The target is All2439, a protein from Nostocaceae: MISVCIYLFFNYNMIGKLNHNVNVSQEYEKLAREDEKVGLLLQEQGEHRHSIYFLIQAMEKYVRAKIFTFVDAKNPYFRKRERTHSIEDALDFLIEVISGNTVIREQVKNQLREYVVGEIKFNWLHNNLRYPFYSERYNSYSSFEITSHDNDVIAQKLKALKAFLADIDRFR

The starting design is a 71-residue minibinder: MSEEELRKAFLKHLKEKLKEKGFSVPNLSDDELDSAYDEAVKEFAEENGISEKEVEIASLVGFMPELLKDQ

Co-folded model of the target and the binder:
Amino acid sequence: MISVCIYLFFNYNMIGKLNHNVNVSQEYEKLAREDEKVGLLLQEQGEHRHSIYFLIQAMEKYVRAKIFTFVDAKNPYFRKRERTHSIEDALDFLIEVISGNTVIREQVKNQLREYVVGEIKFNWLHNNLRYPFYSERYNSYSSFEITSHDNDVIAQKLKALKAFLADIDRFR
Amino acid sequence: MSEEELRKAFLKHLKEKLKEKGFSVPNLSDDELDSAYDEAVKEFAEENGISEKEVEIASLVGFMPELLKDQ
């Protein structure tokens, strides 16, 4: 029953062009740089909420780009591992795969917490920047107010993360 | 055993298991690969007295190129 006409209709209604068989690490890094560029432009324009949104996405993509420099995407362990679109999940996976040595993994985890990401709940922040959200504590809807200082903090964390990722192979 | 030595030894074990099951890598389904991989990880970890996690981590680099290397 599916005709060639139906197939051609679906294909030409798509936005953009699908590229297949891409280098996953290079694609993540490219998209991370695009997000970073937009985020930094938005910071210059005083659009601090939207800047942070893009900078956090860039952070996740840089981490995943690094993971794919040494992880084969077709490996069954990788494919079966639960994934969410969050920097915390990406960092947890990086810690898991950087070394088979538990002591080294803990060292990496501690350095990421202490010198790079700190106490910031990036996934919660990223998810709740986009919408008002219900607060059980206040029995009402809450929304973030984002300042230029908050923007500077996130931009500095991205810079620190990029520097850390550039040197991370020392743990392998 | 270095992580590179571990990787090479494990991938050799996995290749032997794939041949044993009669699987062809170009036509290998995800389910077939996953089944053979899980069995190989369990067997290799037990035989070498190391954790399955260590085996899985070691196998991540160069996985498909190494599997395709032998004919």

The site is a patch of helices and loops. The target's V71, P76, Y77, F78 and V97 offer nonpolar surface, D72 and N75 offer hydrogen bonds, and K74, R79, K80 and E96 add charge. The binder meets this patch with its second, third and fourth helices. All structures and binding outcomes here are computed predictions, with no affinity measurements behind them. Every change is made in the binder, and each design is built on and compared with the best design so far.

What happens with Y to S at position 37 and F to I at position 63?

Result: The design is predicted to bind far worse. The binder's Y37, in helix 2, lies against target P76 and Y77, while its F63, in helix 4, covers target N75 and P76. Without these rings, no reliable bound arrangement emerges. Lost packing around the proline is a likely cause, though neither change is isolated.

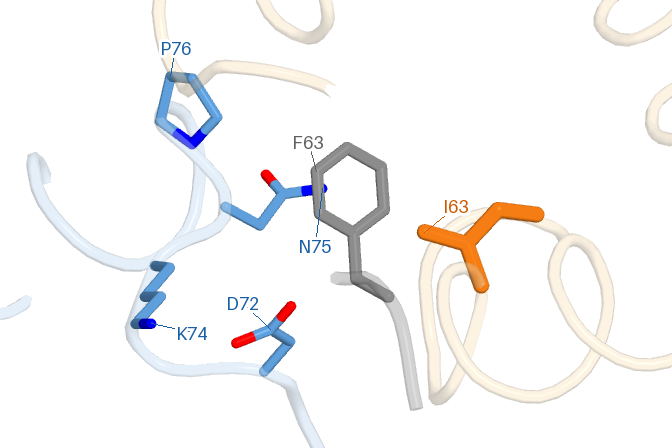
F to I at position 63, with the old side chain in gray, the new one in orange, and target D72, K74, N75 and P76 in blue. Here and below, any dashes link polar atoms that lie close in one sampled model; the text goes by what most predictions agree on, which may be fewer bonds.

How about D to Q at position 30 with F to L at position 63?

Result: Predicted affinity is lower. The binder's D30, in helix 2, forms a salt bridge with target R79 that neutral glutamine cannot make, and leucine lacks phenylalanine's flat face. Either loss could matter, but the new pose is too uncertain to tell.

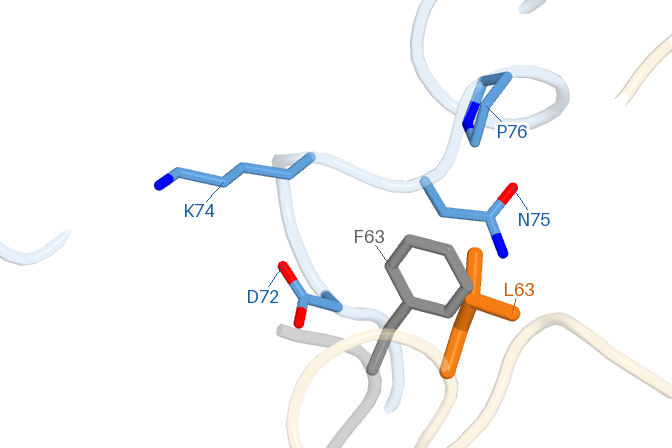
F to L at position 63, beside target D72, K74, N75 and P76.

What does I to F at position 57 do?

Result: Predicted affinity is about the same, so isoleucine stays. This helix 3 residue touches target E96, and the ring also reaches target Y77 and F93. However, target N75 loses its hydrogen bond with binder S59 and its packing with binder L60. The gains and losses may cancel.

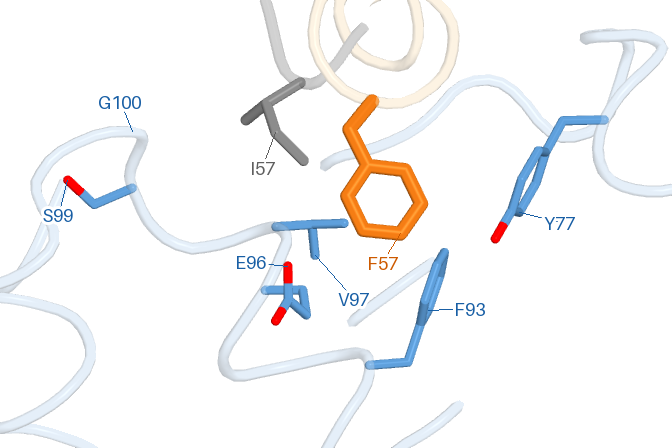
I to F at position 57, near target Y77, F93, E96 and V97.

What follows from E to N at position 3 and F to Y at position 63?

Result: The pair is expected to hurt. The binder's E3, in helix 1, only grazes target S99 and G100. Tyrosine adds a hydroxyl to the ring beside target N75 and P76, where a polar group may fit poorly. With no dependable pose, the cause remains open.

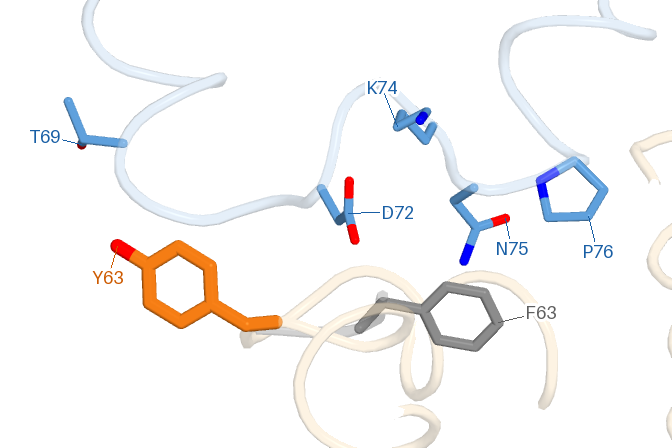
F to Y at position 63, with target D72, K74, N75 and P76.

How does L to Y at position 60 fare?

Result: It is predicted to diminish binding. The binder's L60, in helix 3, nestles among target V71, N75, Y77, F78 and V97, with a backbone-to-backbone hydrogen bond to target D72. Tyrosine leaves the binder's placement uncertain, perhaps because it is too bulky for this hollow.

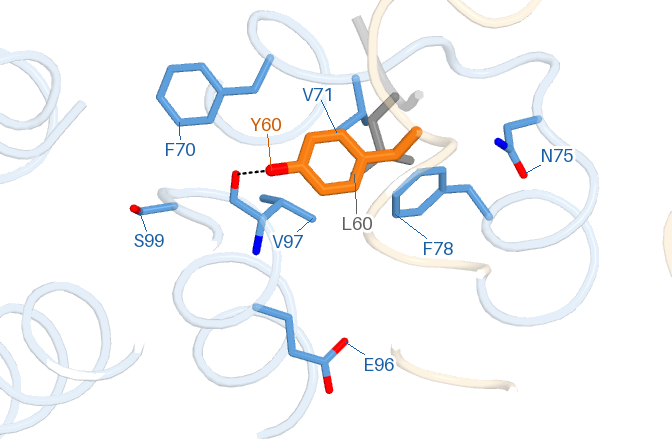
L to Y at position 60, among target V71, N75, F78 and V97.

What about D to E at position 34 with V to K at position 61?

Result: This design is predicted to bind better, and both changes carry forward. In helix 2, the binder's D34 forms a salt bridge with target R79 and touches K80; the longer glutamate instead rests on target P76 and K80. The binder's loop residue V61 brushes target F70 and R172, and lysine puts a like charge near that arginine. These contacts do not readily explain the gain.

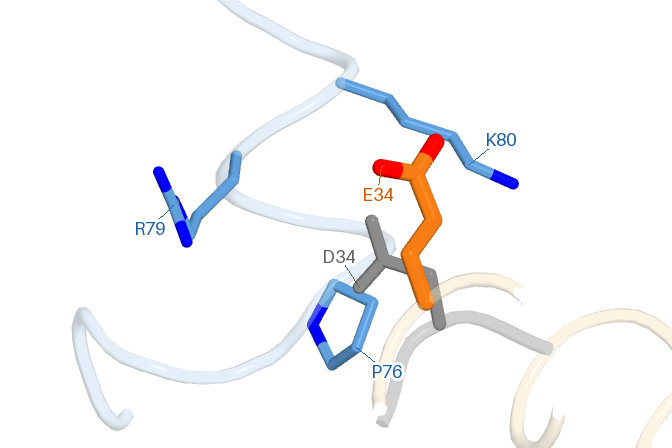
D to E at position 34, beside target P76, R79 and K80.

On this background, what does L to Y at position 60 do?

Result: Predicted affinity is far lower. Leucine still sits against target V71, N75, F78 and V97, and tyrosine again yields no trustworthy pose. Seeing this on two backgrounds suggests that the hollow cannot accommodate a large, polar-tipped ring.

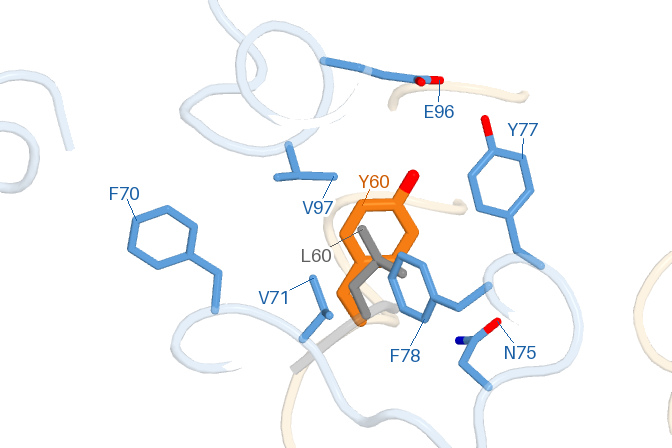
L to Y at position 60, with target V71, N75, Y77, F78 and V97.

What comes of L to F at position 33?

Result: The change is expected to hurt. At this helix 2 position, both side chains lean on target P76. The larger ring gains no new partner, but the contacts do not explain the decline.

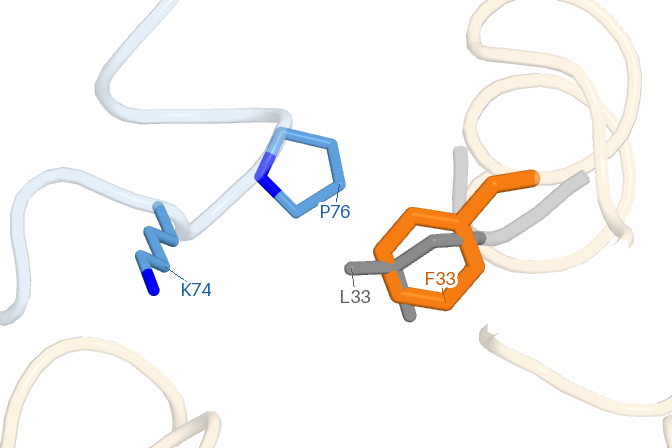
L to F at position 33, near target K74 and P76.

And I to T at position 57?

Result: The design is predicted to bind much worse. Isoleucine lies against target E96, whereas the threonine version has no clear bound pose. Since phenylalanine is tolerated here on the starting background, the position probably needs more nonpolar bulk than threonine supplies.

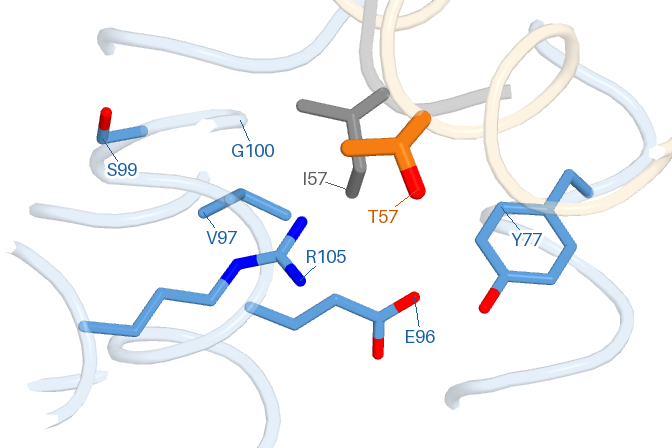
I to T at position 57, near target Y77, E96 and V97.

How does L to V at position 60 turn out?

Result: It is predicted to boost binding, and valine is kept. It retains leucine's contacts with target V71, N75 and V97 and the backbone hydrogen bond to target D72, though here it no longer reaches target F78. Together with the tyrosine results, this suggests that a compact side chain seats more comfortably.

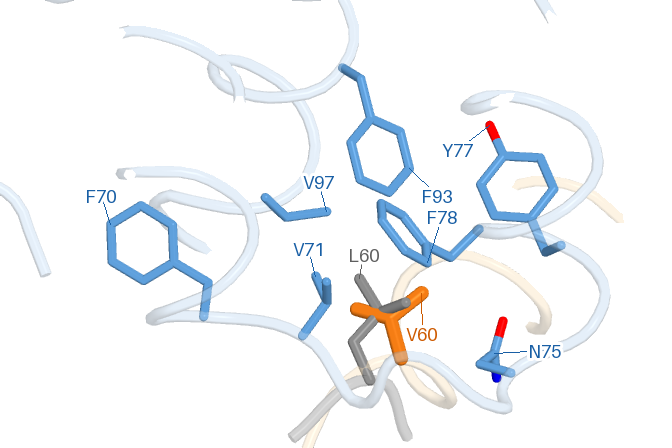
L to V at position 60, among target V71, N75, F78 and V97.

What happens with E to L at position 34 and D to E at position 38?

Result: Predicted affinity is lower. Leucine only skims target P76, where glutamate makes firm contact. Further along helix 2, the salt bridge from binder D38 to target K80 fades to a glancing touch, and binder D30 stops packing against target R79. Preserving a charge does not guarantee preserving its interaction, although either change could be responsible.

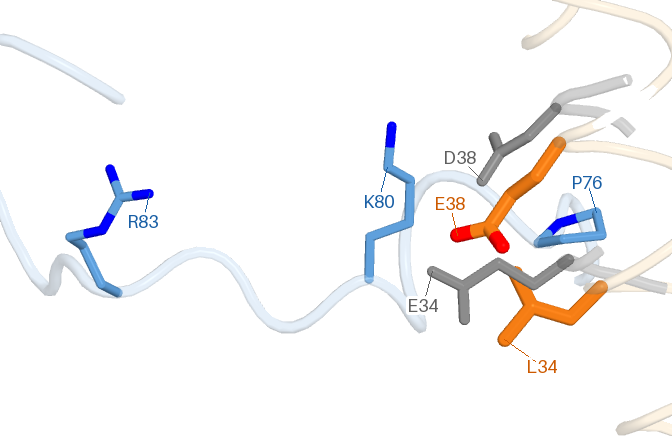
E to L at position 34 and D to E at position 38, with target P76, K80 and R83.

What if D to E at position 38 comes with F to L at position 63?

Result: This combination is expected to hurt greatly, and no reliable pose emerges. It alters both the salt bridge partner of target K80 and the ring that now lies across target D72, K74, N75 and P76. Each change also appears in an earlier unfavorable pair, but neither is tested alone.

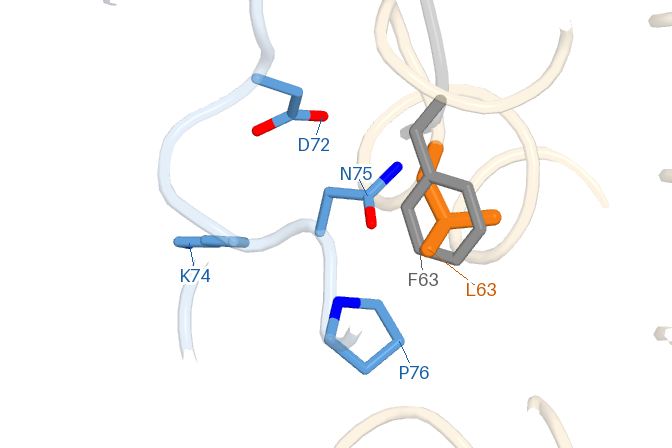
F to L at position 63, next to target D72, K74, N75 and P76.

How about D to W at position 38 with I to V at position 50?

Result: Predicted affinity is higher, making this the best design so far. Tryptophan trades the salt bridge for packing against target Y77 and K80, while binder D30 loses its packing on target R79. A broad ring suits both an aromatic neighbor and lysine's hydrocarbon stem. Position 50, in a binder loop, has no steady target contact either way, so tryptophan's packing is a plausible explanation, but the two effects are not separated.

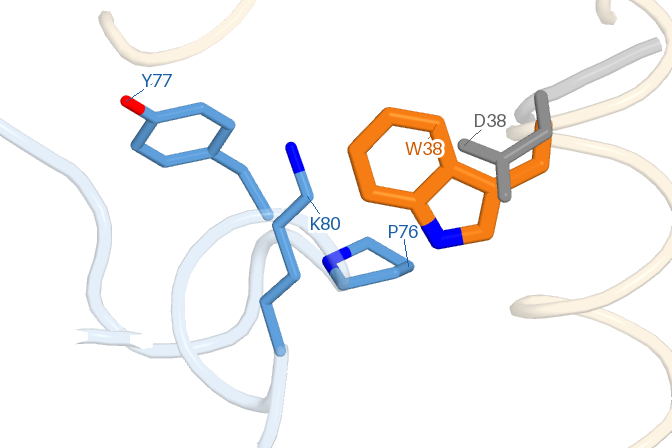
D to W at position 38, beside target P76, Y77 and K80.

What do Y to L at position 37 and K to D at position 53 do?

Result: They are predicted to diminish binding sharply. The binder's Y37 covers target N75 and P76, and its K53, in helix 3, forms a salt bridge with target E96. The new pose is uncertain, but removing a ring and placing an acid near another acid could both be costly.

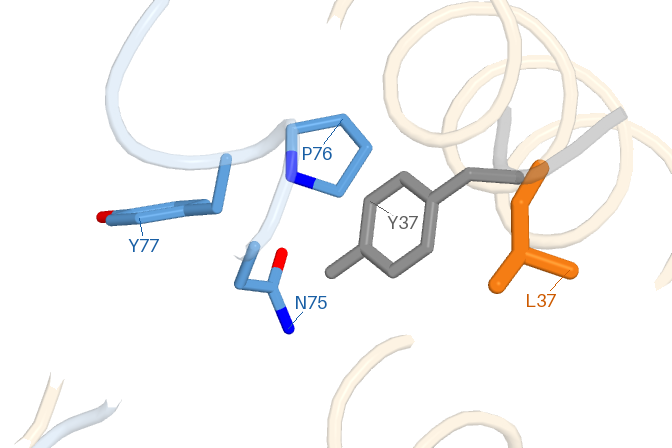
Y to L at position 37, laid onto the earlier design's pose, with target N75, P76 and Y77.

What about E to R at position 56 and M to Q at position 64?

Result: The design is predicted to bind far worse. In helix 3, binder E56 rests against target Y77. In helix 4, binder M64 touches target D72 and K74 and makes a backbone hydrogen bond to that aspartate. Reversing a charge or making the methionine site polar might disturb this fit, but there is no dependable pose to check.

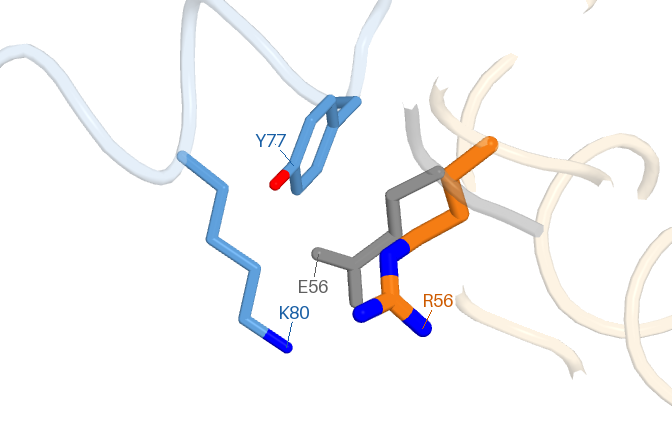
E to R at position 56, near target Y77 and K80.

What follows from W to Q at position 38 and F to S at position 63?

Result: Predicted affinity is much lower, and the binder cannot be placed reliably. Smaller polar groups replace one ring on target Y77 and K80 and another on target D72, N75 and P76, probably removing too much packing surface.

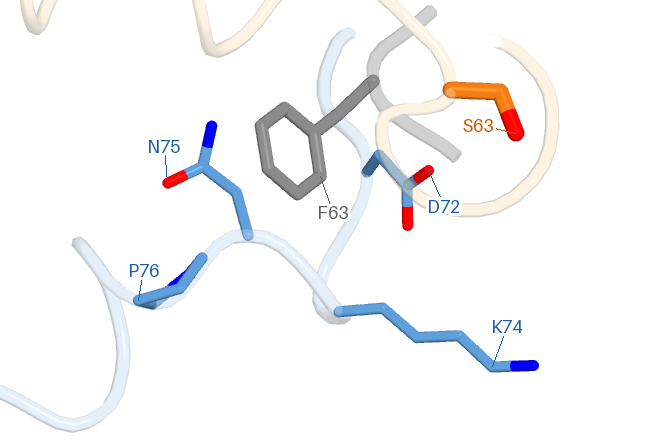
F to S at position 63, laid onto the earlier design's pose, with target D72, K74, N75 and P76.

How do E to I at position 34 and F to Y at position 63 fare?

Result: They are expected to hurt badly. Position 34 shifts from target P76 to R79, while the ring at 63 leaves target N75 and P76, keeping D72 and gaining K74. Target N75 also loses its packing with binder Y37 and a hydrogen bond with binder S59, and binder E3 comes away from target G100. The disturbance appears to spread well beyond the changed residues.

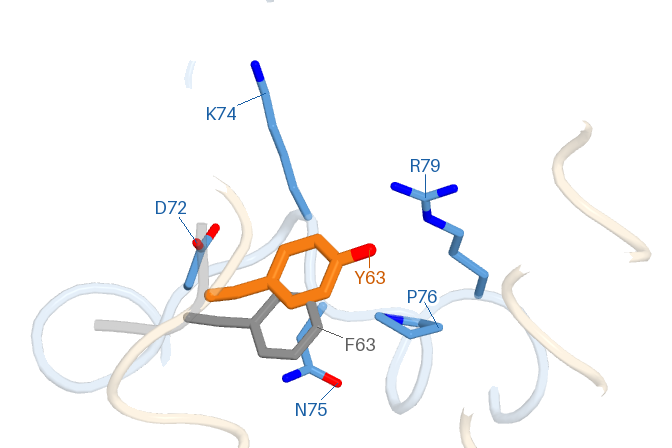
F to Y at position 63, with target D72, K74, N75, P76 and R79.

What comes of L to M at position 33 and E to V at position 34?

Result: The pair is predicted to bind worse. Both positions touch target P76 before and after, so the contacts offer no clear reason.

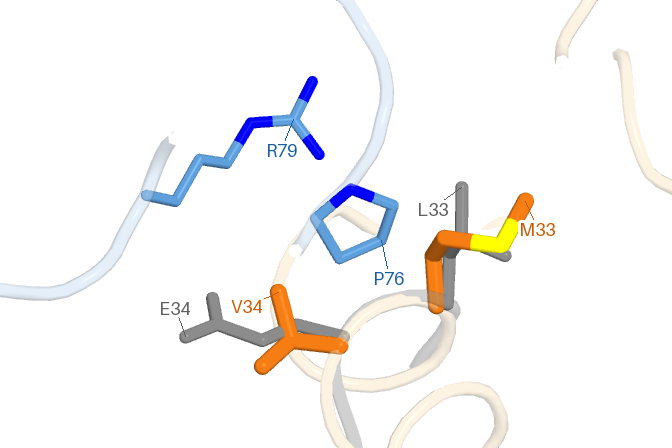
E to V at position 34 and L to M at position 33, beside target P76 and R79.

The best design overall carries D to E at position 34, D to W at position 38, I to V at position 50, L to V at position 60 and V to K at position 61. It is predicted to bind far better than the start, with a confidently modelled interface.

Its sequence is: MSEEELRKAFLKHLKEKLKEKGFSVPNLSDDELESAYWEAVKEFAEENGVSEKEVEIASVKGFMPELLKDQ

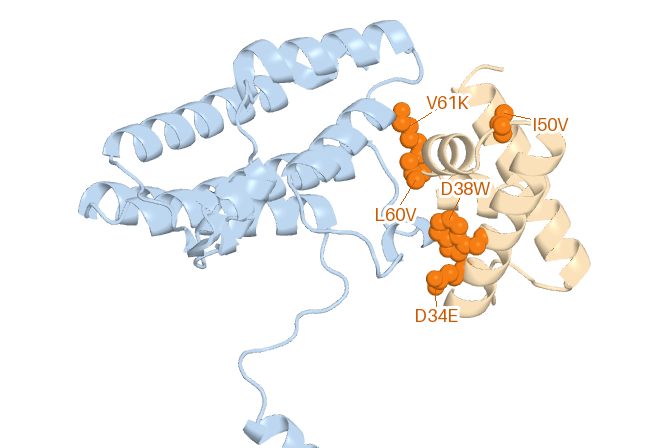
The whole final complex, with the target in pale blue, the binder in pale orange and the side chains that differ from the start as orange spheres.

The predictions favor a binder that surrounds target N75, P76 and Y77 with rings: tyrosine at 37, tryptophan at 38 and phenylalanine at 63, though the evidence for each comes from paired changes. Single changes favor leucine over phenylalanine at 33, a sizable nonpolar residue at 57, and compact valine at 60, which in the final model meets target V71, Y77 and F78.

Around this core, the favored design keeps glutamate at 34 against target P76, glutamate at 56 against target Y77, and methionine at 64 against target D72 and K74. Binder E3, D30 and K53 form salt bridges with target R105, R79 and E96, respectively. Hydrogen bonds join binder S59 to target N75, binder K61 to the backbone of target V97, and the binder backbone at 60 and 64 to target D72.

The predictions argue against tyrosine at 60 and threonine at 57. With less certainty about the individual changes, they also discourage replacing the rings at 37 and 63, putting nonpolar residues at 34, and reversing the charges at 53 or 56.